Design review of a minibinder against a Pseudonocardia anti-anti-sigma regulatory factor

The target, an anti-anti-sigma regulatory factor from Pseudonocardia: MSGIAVKASSDRPVTSAFDPDGSTHPRLWFIYVAGRLDAGLAVRVLRLLDAQLELIQAGLADKTHVVIDLAATTTIDAGGVATLRHAPFEAARLGVTVWLSGVTGRTDRLPTRSRSMLDRIRMFPDEEAAVLAYTTGTTTADVAGRRAGRGVAT

The starting design, an 83-residue minibinder: MSKSEKISELLEEAVSEVADSYDGDLRELEKLKSYFEKLKEKVDDEDEKDEIEFAIEGVDHAIRGDDKESQKRILNELKKMLQ

Predicted structure:
């Protein structure tokens, strides 16, 4: 399974695959982040998210989940985490769920409180895992059992 | 159970009670925020202070919500994140 790849790079450190007409996962979209995730870059992520949420609020897009993909980041610092933690609340205003992907090996240098804060957001090793979880609903959380409503967040 | 887990349970329970009974009266959210601010001033542990500050940020998001339904969704998100 492969997703739509939209490169984020030093020239464009925040990019997005926001497709209003959908594809195989029509209500899920991605924000891709590259470079040093500090407070400034996280603000840019939130600004893009806010603009996308405005489209959803206006009825111009039908979305329920956003994945903020951090696989192209080189570092994540405490300021970036402190800023990015606002995203779940901003999205929740419209009933949109925020997930993370690509965080493996990028959080072990964070202070404990910053790691703790990120751990409150559902994480996936990569975008393909997030797409799989979205398309199968609760299957990643329920591999051991059933489709009864089990939470996947801590 | 660690001390930060105990404070998170207390914060989550307070948020849950407000979320369950919230009827759109902003004064209830402001009371919750004030309660958390007072709690933060009484606690010396940095991890506990950080957890309370996070809860205050979540309540502030709810206060800025568009309407009762978005405010309840934000409170429920905060509740989930405090678990």
């Amino acid at each position: 399974m492969s997703g739509i790849a939209v490169k984020a790079s030093s020239d464009r450190p925040v990019t997005s695959a926001f497709d209003p007409d959908g594809s195989t996962h029509p209500r899920l979209w991605f924000i891709y982040v590259a470079g040093r995730l500090d407070a400034g870059l996280a603000v840019r992520v939130l600004r893009l998210l806010d603009a996308q949420l405005e489209l959803i609020q206006a009825g111009l897009a039908d979305k329920t989940h956003v994945v903020i993909d951090l696989a192209a980041t080189t570092t994540i610092d405490a300021g970036g985490v402190a800023t990015l933690r606002h995203a779940p609340f901003e999205a929740a205003r419209l009933g949109v769920t925020v997930w993370l992907s690509g965080v493996t090996g990028r959080t072990d240098r964070l202070p404990t409180r910053s790691r703790s804060m990120l751990d409150r957001i559902r994480m996936f090793p990569d975008e393909e895992a997030a797409v799989l979880a979205y398309t199968t609903g609760t299957t990643t959380a329920d591999v051991a059992g059933r489709r009864a409503g089990r939470g996947v967040a801590t | 159970m660690s001390k930060s887990e105990k404070i998170s349970e207390l914060l989550e329970e307070a948020v849950s009670e407000v979320a369950d009974s919230y009827d759109g009266d902003l004064r209830e959210l402001e009371k919750l925020k004030s309660y958390f601010e007072k709690l933060k001033e009484k606690v010396d542990d940095e991890d506990e202070k950080d957890e309370i500050e996070f809860a205050i940020e979540g309540v502030d998001h709810a206060i800025r919500g568009d309407d009762k339904e978005s405010q309840k969704r934000i409170l429920n998100e905060l509740k989930k994140m405090l678990q």

The site is mostly helical. Target Pro88, Phe89, Ala92 and Met117 offer nonpolar surface, accompanied by His86 and the positively charged Arg85, Arg93, Arg113 and Arg120. The starting binder meets it mainly with helices 3 and 4, setting its Phe54, Leu78 and Met81 against target Phe89 and pairing acidic side chains with the arginines. Every structure and effect described here is a prediction, and none rests on a binding measurement.

1. The binder changes S8L, E53Q and E77T together give higher predicted affinity than the starting design. In helix 1, Leu8 rests against target Arg120, where serine had no lasting contact. Gln53 in helix 3 only grazes target Arg85, and Thr77 in helix 4 keeps the glutamate's packing against target Pro88, Phe89 and Ala92. Removing a charge from that nonpolar patch may help, but the changes cannot be credited separately. All three carry forward in the best design so far.

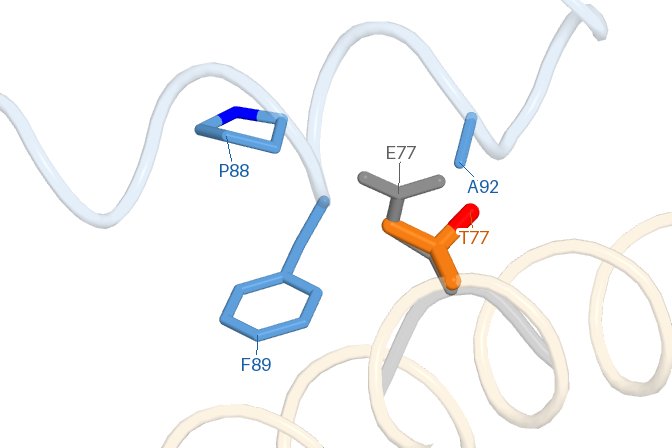
E77T beside target Pro88, Phe89 and Ala92, with the old side chain gray, the new one orange and target residues blue. The close-ups each come from a single predicted structure, whose polar contacts are dashed; some don't hold up in repeat predictions, and the text doesn't count them.

2. With E51W in helix 3, predicted affinity is higher than for candidate 1. Binder Glu51 formed a salt bridge with target Arg120, whereas tryptophan lies against target Ser116, Met117 and Arg120. Its broad ring probably buries enough surface to outweigh the lost charge pair. Binder Gln83 also gains a backbone hydrogen bond to target Arg120. This candidate becomes the best design so far.

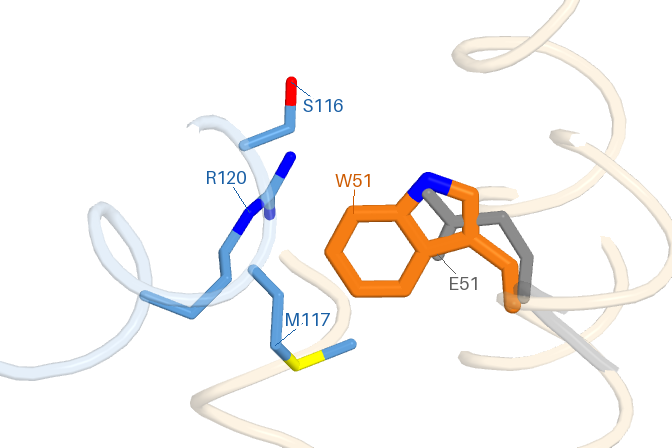
E51W with target Ser116, Met117 and Arg120.

3. M81F in helix 4 lowers predicted affinity relative to the best design so far. The ring keeps methionine's contacts with target Pro88 and Arg120 and reaches Ile121, but it leaves Phe89, and binder Gln83 loses its backbone hydrogen bond. A flexible chain may fit here better than a rigid ring, and Met81 stays.

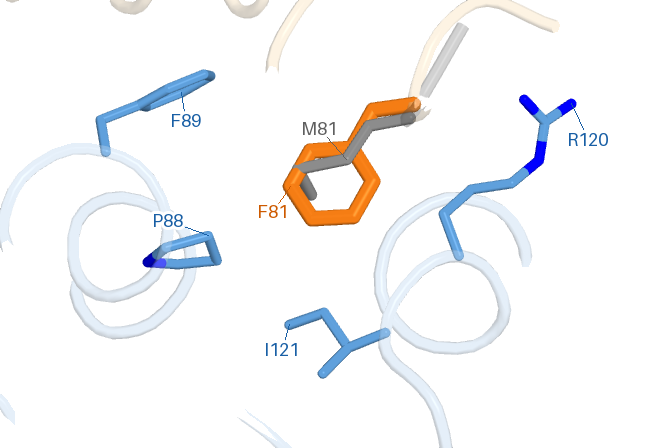
M81F among target Pro88, Phe89, Arg120 and Ile121.

4. Combining E46M, W51F and M81A makes predicted affinity far lower, and the set is dropped. No reliable binding arrangement emerges, so only the old contacts offer clues. Binder Glu46 hardly met target Arg113, while Trp51 and Met81 both lay against target Arg120 and nearby nonpolar residues. Shrinking both could remove important packing, though no single change is isolated.

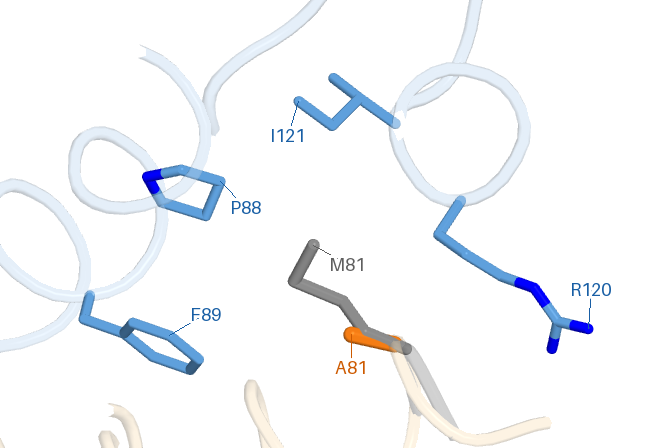
M81A laid onto the earlier design's pose, near target Pro88, Phe89, Arg120 and Ile121.

5. For F54L in helix 3, predicted affinity is much lower than for the best design so far. Leucine still touches target Arg85 and Phe89 but no longer reaches Met117, and the salt bridge from binder Asp47 to target Arg113 disappears. The larger, flat ring seems necessary to span this part of the site, and Phe54 is retained.

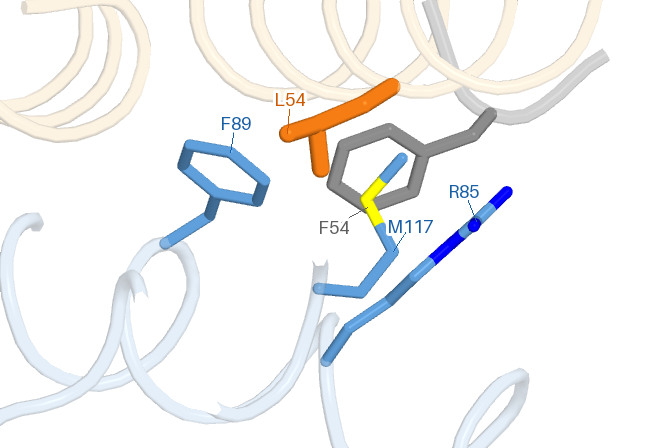
F54L with target Arg85, Phe89 and Met117.

6. H61Q, R73Y and Q83H together yield far lower predicted affinity, and none is kept. The original binder residues all made hydrogen bonds: His61 to target His86, Arg73 to the backbone of target Ala92 and Arg93, and Gln83 a backbone bond to target Arg120. The new complex is too uncertain to show which of these survive.

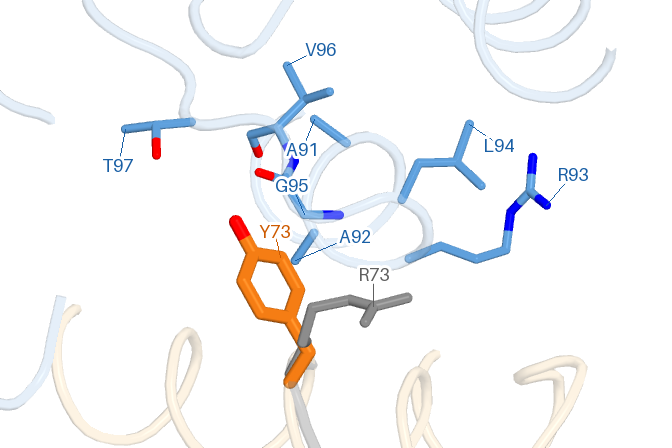
R73Y superimposed on the earlier design's pose, beside the target stretch from Ala91 to Thr97.

7. After E57L in helix 3, predicted affinity is lower. Binder Glu57 formed a salt bridge with target Arg85 and leaned on His86. Leucine touches both of those and target Phe89, while binder Arg73 gains contact with target Leu94. The added packing apparently does not repay the lost charge pair, so the glutamate remains.

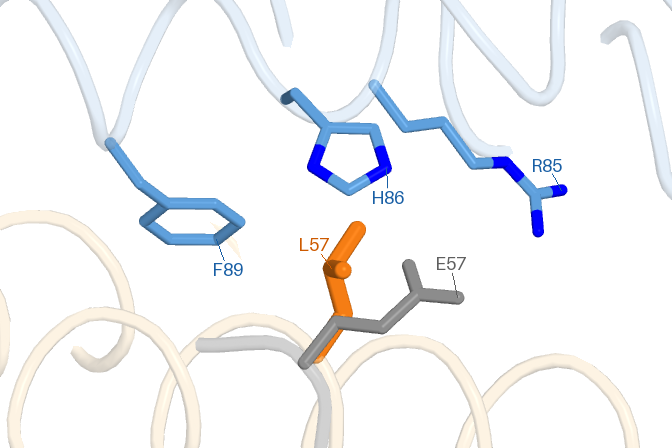
E57L next to target Arg85, His86 and Phe89.

8. The charge reversal R73E in helix 4 sends predicted affinity far lower and is discarded. Arginine donated hydrogen bonds to the backbone of target Ala92 and Arg93, which a glutamate side chain cannot do. The binder shifts, with Glu73 meeting target Arg150, and packing is lost between binder Asp66 and target Arg93 and between binder Ile74 and target Phe89. This suggests that Arg73 helps hold the binder in register.

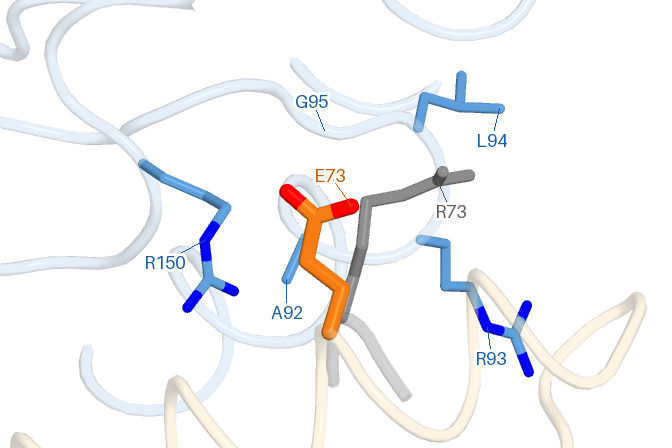
R73E with target Ala92, Arg93, Leu94, Gly95 and Arg150.

9. The candidate carrying E57Q, G58A and I74V has much lower predicted affinity and is set aside. Binder Gln57 keeps contact with target His86 but loses the salt bridge to Arg85. Binder Ala58 presses on target Phe89, which glycine only brushed, and Val74 keeps isoleucine's partners. Elsewhere, binder Asp66 loses its packing and salt bridge with target Arg93, and binder Thr77 parts from target Pro88. The lost charge pairs are a plausible cause, but each change's share is unknown.

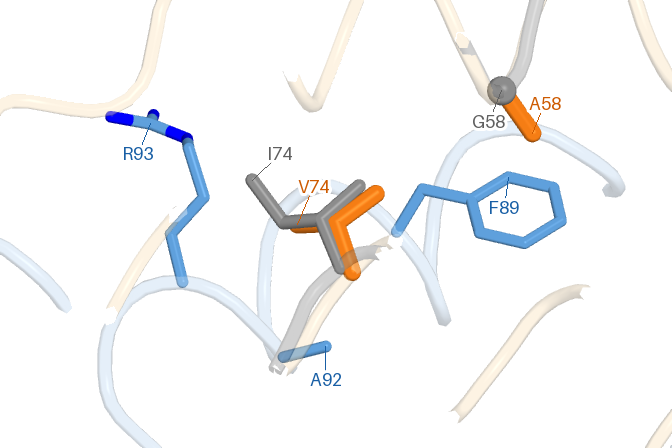
I74V and G58A near target Phe89, Ala92 and Arg93.

10. With D50A, E57P and K80R, predicted affinity is far lower, and the best design so far stands. The model cannot place this binder with confidence. Binder Asp50 and Glu57 both paired with target Arg85, whereas Lys80 had no stable contact. Removing both acids could explain the result, as could putting a proline inside helix 3.

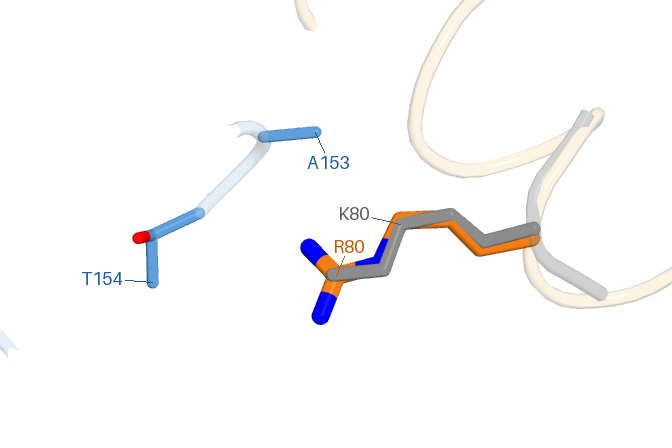
K80R laid onto the earlier design's pose, with target Ala153 and Thr154.

11. D50N alone, in helix 3, leaves predicted affinity much lower. Asparagine preserves the packing against target Arg113 but loses the salt bridge to Arg85, and binder Asp47 loses its own bridge to target Arg113. Because aspartate and asparagine are nearly the same size, the negative charge is probably what matters. Asp50 stays.

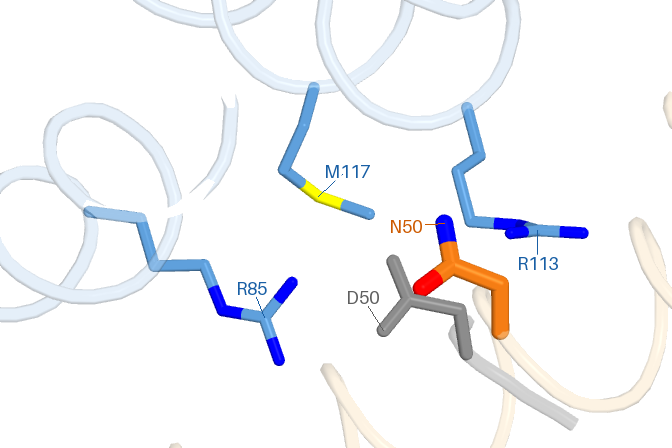
D50N beside target Arg85, Arg113 and Met117.

12. L8W, E46S and E57Q jointly bring far lower predicted affinity and are not adopted. Binder Trp8 settles against target Arg120, which Leu8 only skims in the best design so far, while binder Trp51 loses contact with target Ser116 and Arg120. Binder Ser46, like the glutamate, scarcely reaches target Arg113. Binder Gln57 trades the salt bridge to target Arg85 for a hydrogen bond, and the bridge from binder Asp47 to target Arg113 goes too. Weaker charge pairing and competition between the tryptophans may both contribute.

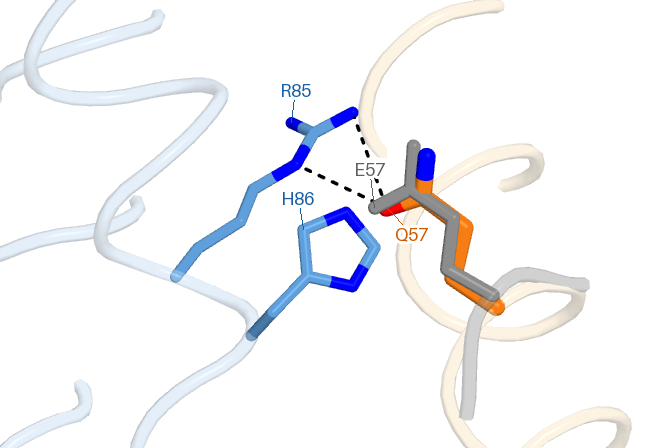
E57Q with target Arg85 and His86.

13. L8G in helix 1 leaves predicted affinity about the same. Leucine's marginal contact with target Arg120 vanishes at no evident cost, which suggests that this side chain adds little once binder Trp51 is present. The best design so far keeps Leu8.

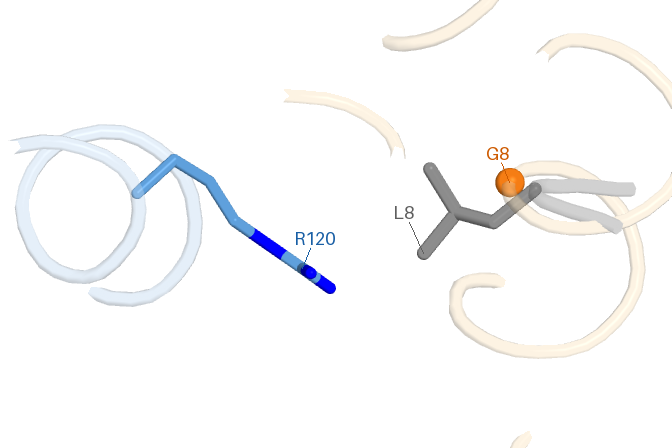
L8G near target Arg120.

14. When I74F is made in helix 4, predicted affinity is far lower. Binder Ile74 nestles against target Phe89, Ala92 and Arg93, and a bulkier ring may not fit there. No dependable complex is available to confirm a clash. The isoleucine is kept.

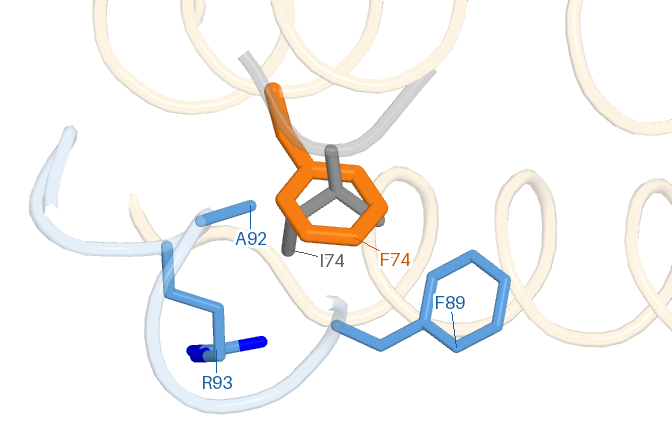
I74F among target Phe89, Ala92 and Arg93.

15. L8K, H61Y and T77Q together lower predicted affinity greatly, and none carries forward. Binder Lys8 puts a positive charge close to target Arg120. Binder Tyr61 keeps histidine's hydrogen bond to target His86 and contact with Phe89, adding packing against His86 and Glu90, while binder Gln77 retains threonine's partners. However, binder Trp51, Glu57 and Asp66 lose their packing against target Met117, His86 and Arg93, respectively. Repulsion, added bulk or both may unsettle the interface.

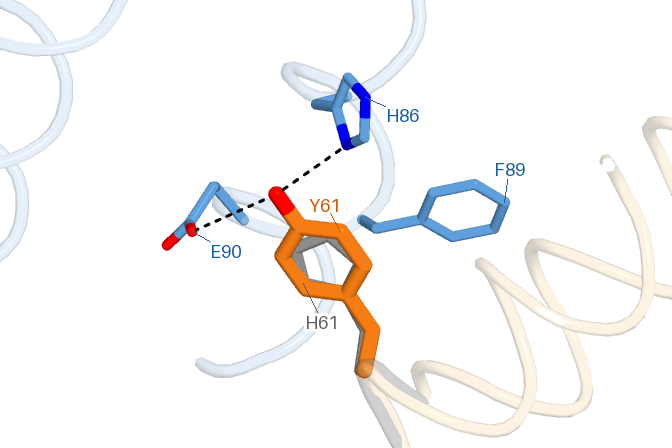
H61Y with target His86, Phe89 and Glu90.

16. L82F in helix 4 gives lower predicted affinity than the best design so far and is dropped. Both side chains make only glancing contact with target Arg120, so their own contacts do not explain the result. The effect may be indirect, since neighboring binder Met81 comes away from target Phe89.

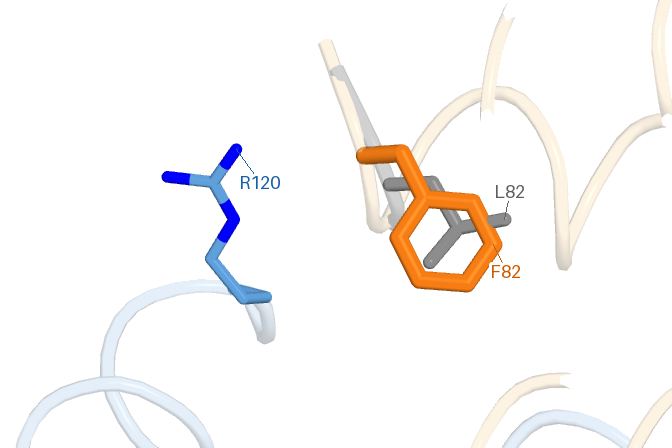
L82F beside target Arg120.

17. For F54L, R73N and T77A in combination, predicted affinity is much lower, and the candidate is discarded. Its placement on the target is unresolved. The changes shorten binder Phe54 and Thr77, which both touched target Phe89, and replace the arginine that bonded to the target backbone. F54L was very costly alone in candidate 5, so this result says little about the other two.

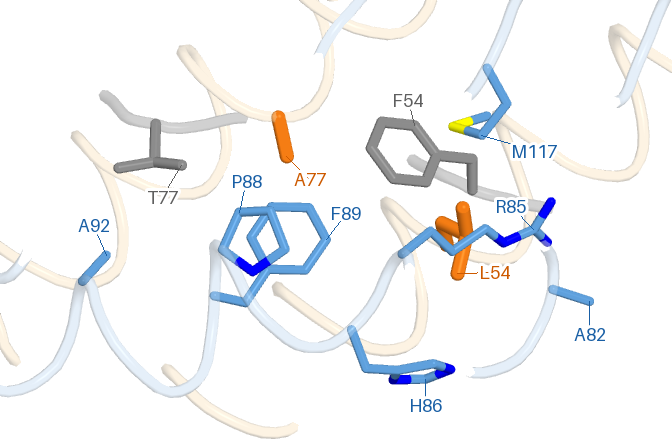
F54L and T77A overlaid on the earlier design's pose, with target residues including Arg85, Pro88, Phe89, Ala92 and Met117.

18. On its own, R73Y makes predicted affinity far lower, and Arg73 remains. No trustworthy binding geometry is found. Tyrosine presumably cannot reproduce the flexible arginine's hydrogen bonds to the backbone of target Ala92 and Arg93. This change could by itself account for candidate 6, leaving the effects of H61Q and Q83H open.

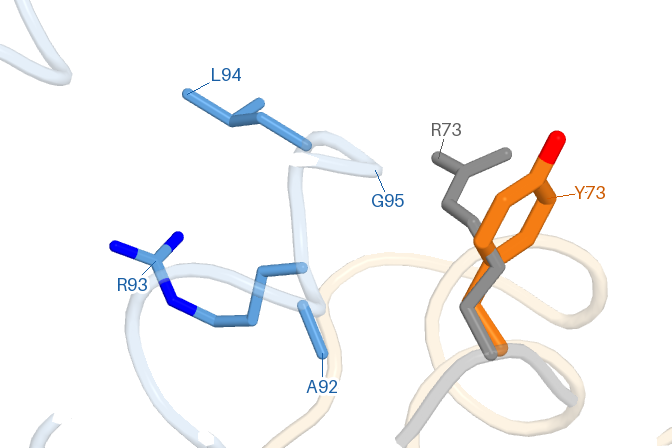
R73Y with target Ala92, Arg93, Leu94 and Gly95.

19. E57W in helix 3 results in much lower predicted affinity and is not kept. Tryptophan lies against target Arg85 and His86 but cannot form the glutamate's salt bridge. Leucine lost the same bridge at less cost, so the ring's bulk or its lack of contact with target Phe89 may add a penalty.

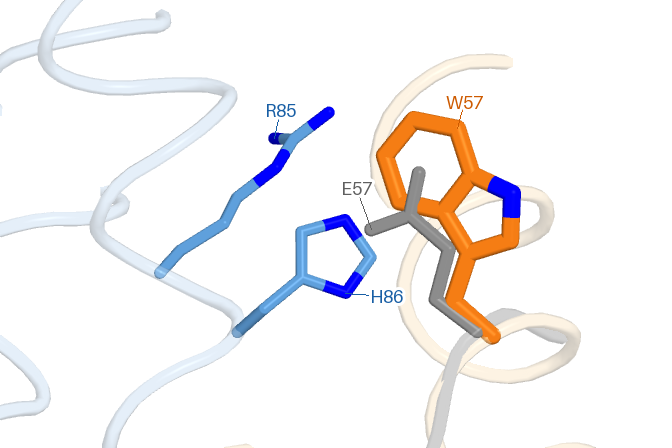
E57W next to target Arg85 and His86.

The best design overall is candidate 2, which carries S8L, E51W, E53Q and E77T. Its predicted affinity is far higher than that of the starting design, and its interface is modelled with confidence.

The final sequence: MSKSEKILELLEEAVSEVADSYDGDLRELEKLKSYFEKLKEKVDDEDEKDWIQFAIEGVDHAIRGDDKESQKRILNTLKKMLQ

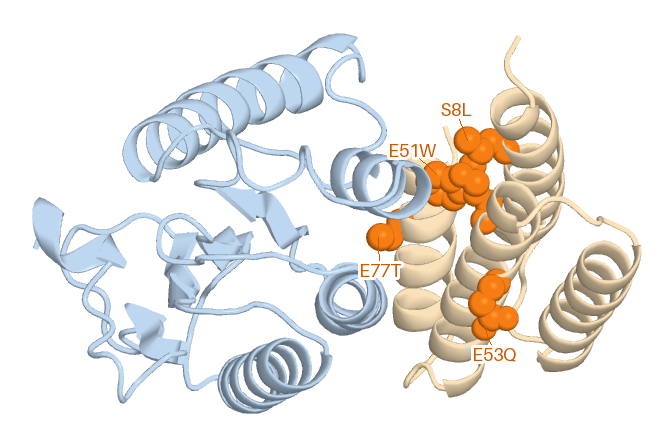
The whole final complex, with the target pale blue, the binder pale orange and the side chains that differ from the start as orange spheres.

The predictions favor a binder with closely fitted nonpolar side chains at the center of the site. In helix 3, that means Trp51 against target Ser116, Met117 and Arg120, and Phe54 spanning target Arg85, Phe89 and Met117. In helix 4, binder Ile74, Thr77, Leu78 and Met81 gather around target Phe89. Phenylalanine is disfavored at binder positions 74, 81 and 82, as is the smaller leucine at 54.

Around that center, the predictions favor acids at binder positions 50 and 57 to pair with target Arg85, and arginine at 73 to bond with the backbone of target Ala92 and Arg93. Every candidate that replaces one of these has lower predicted affinity. Binder Asp47 and Asp66 pair with target Arg113 and Arg93, and binder His61 bonds to target His86, though none is tested alone. Binder position 8 appears to contribute little. Trading a salt bridge for packing is favored at binder position 51, facing target Arg120, but is best avoided opposite target Arg85.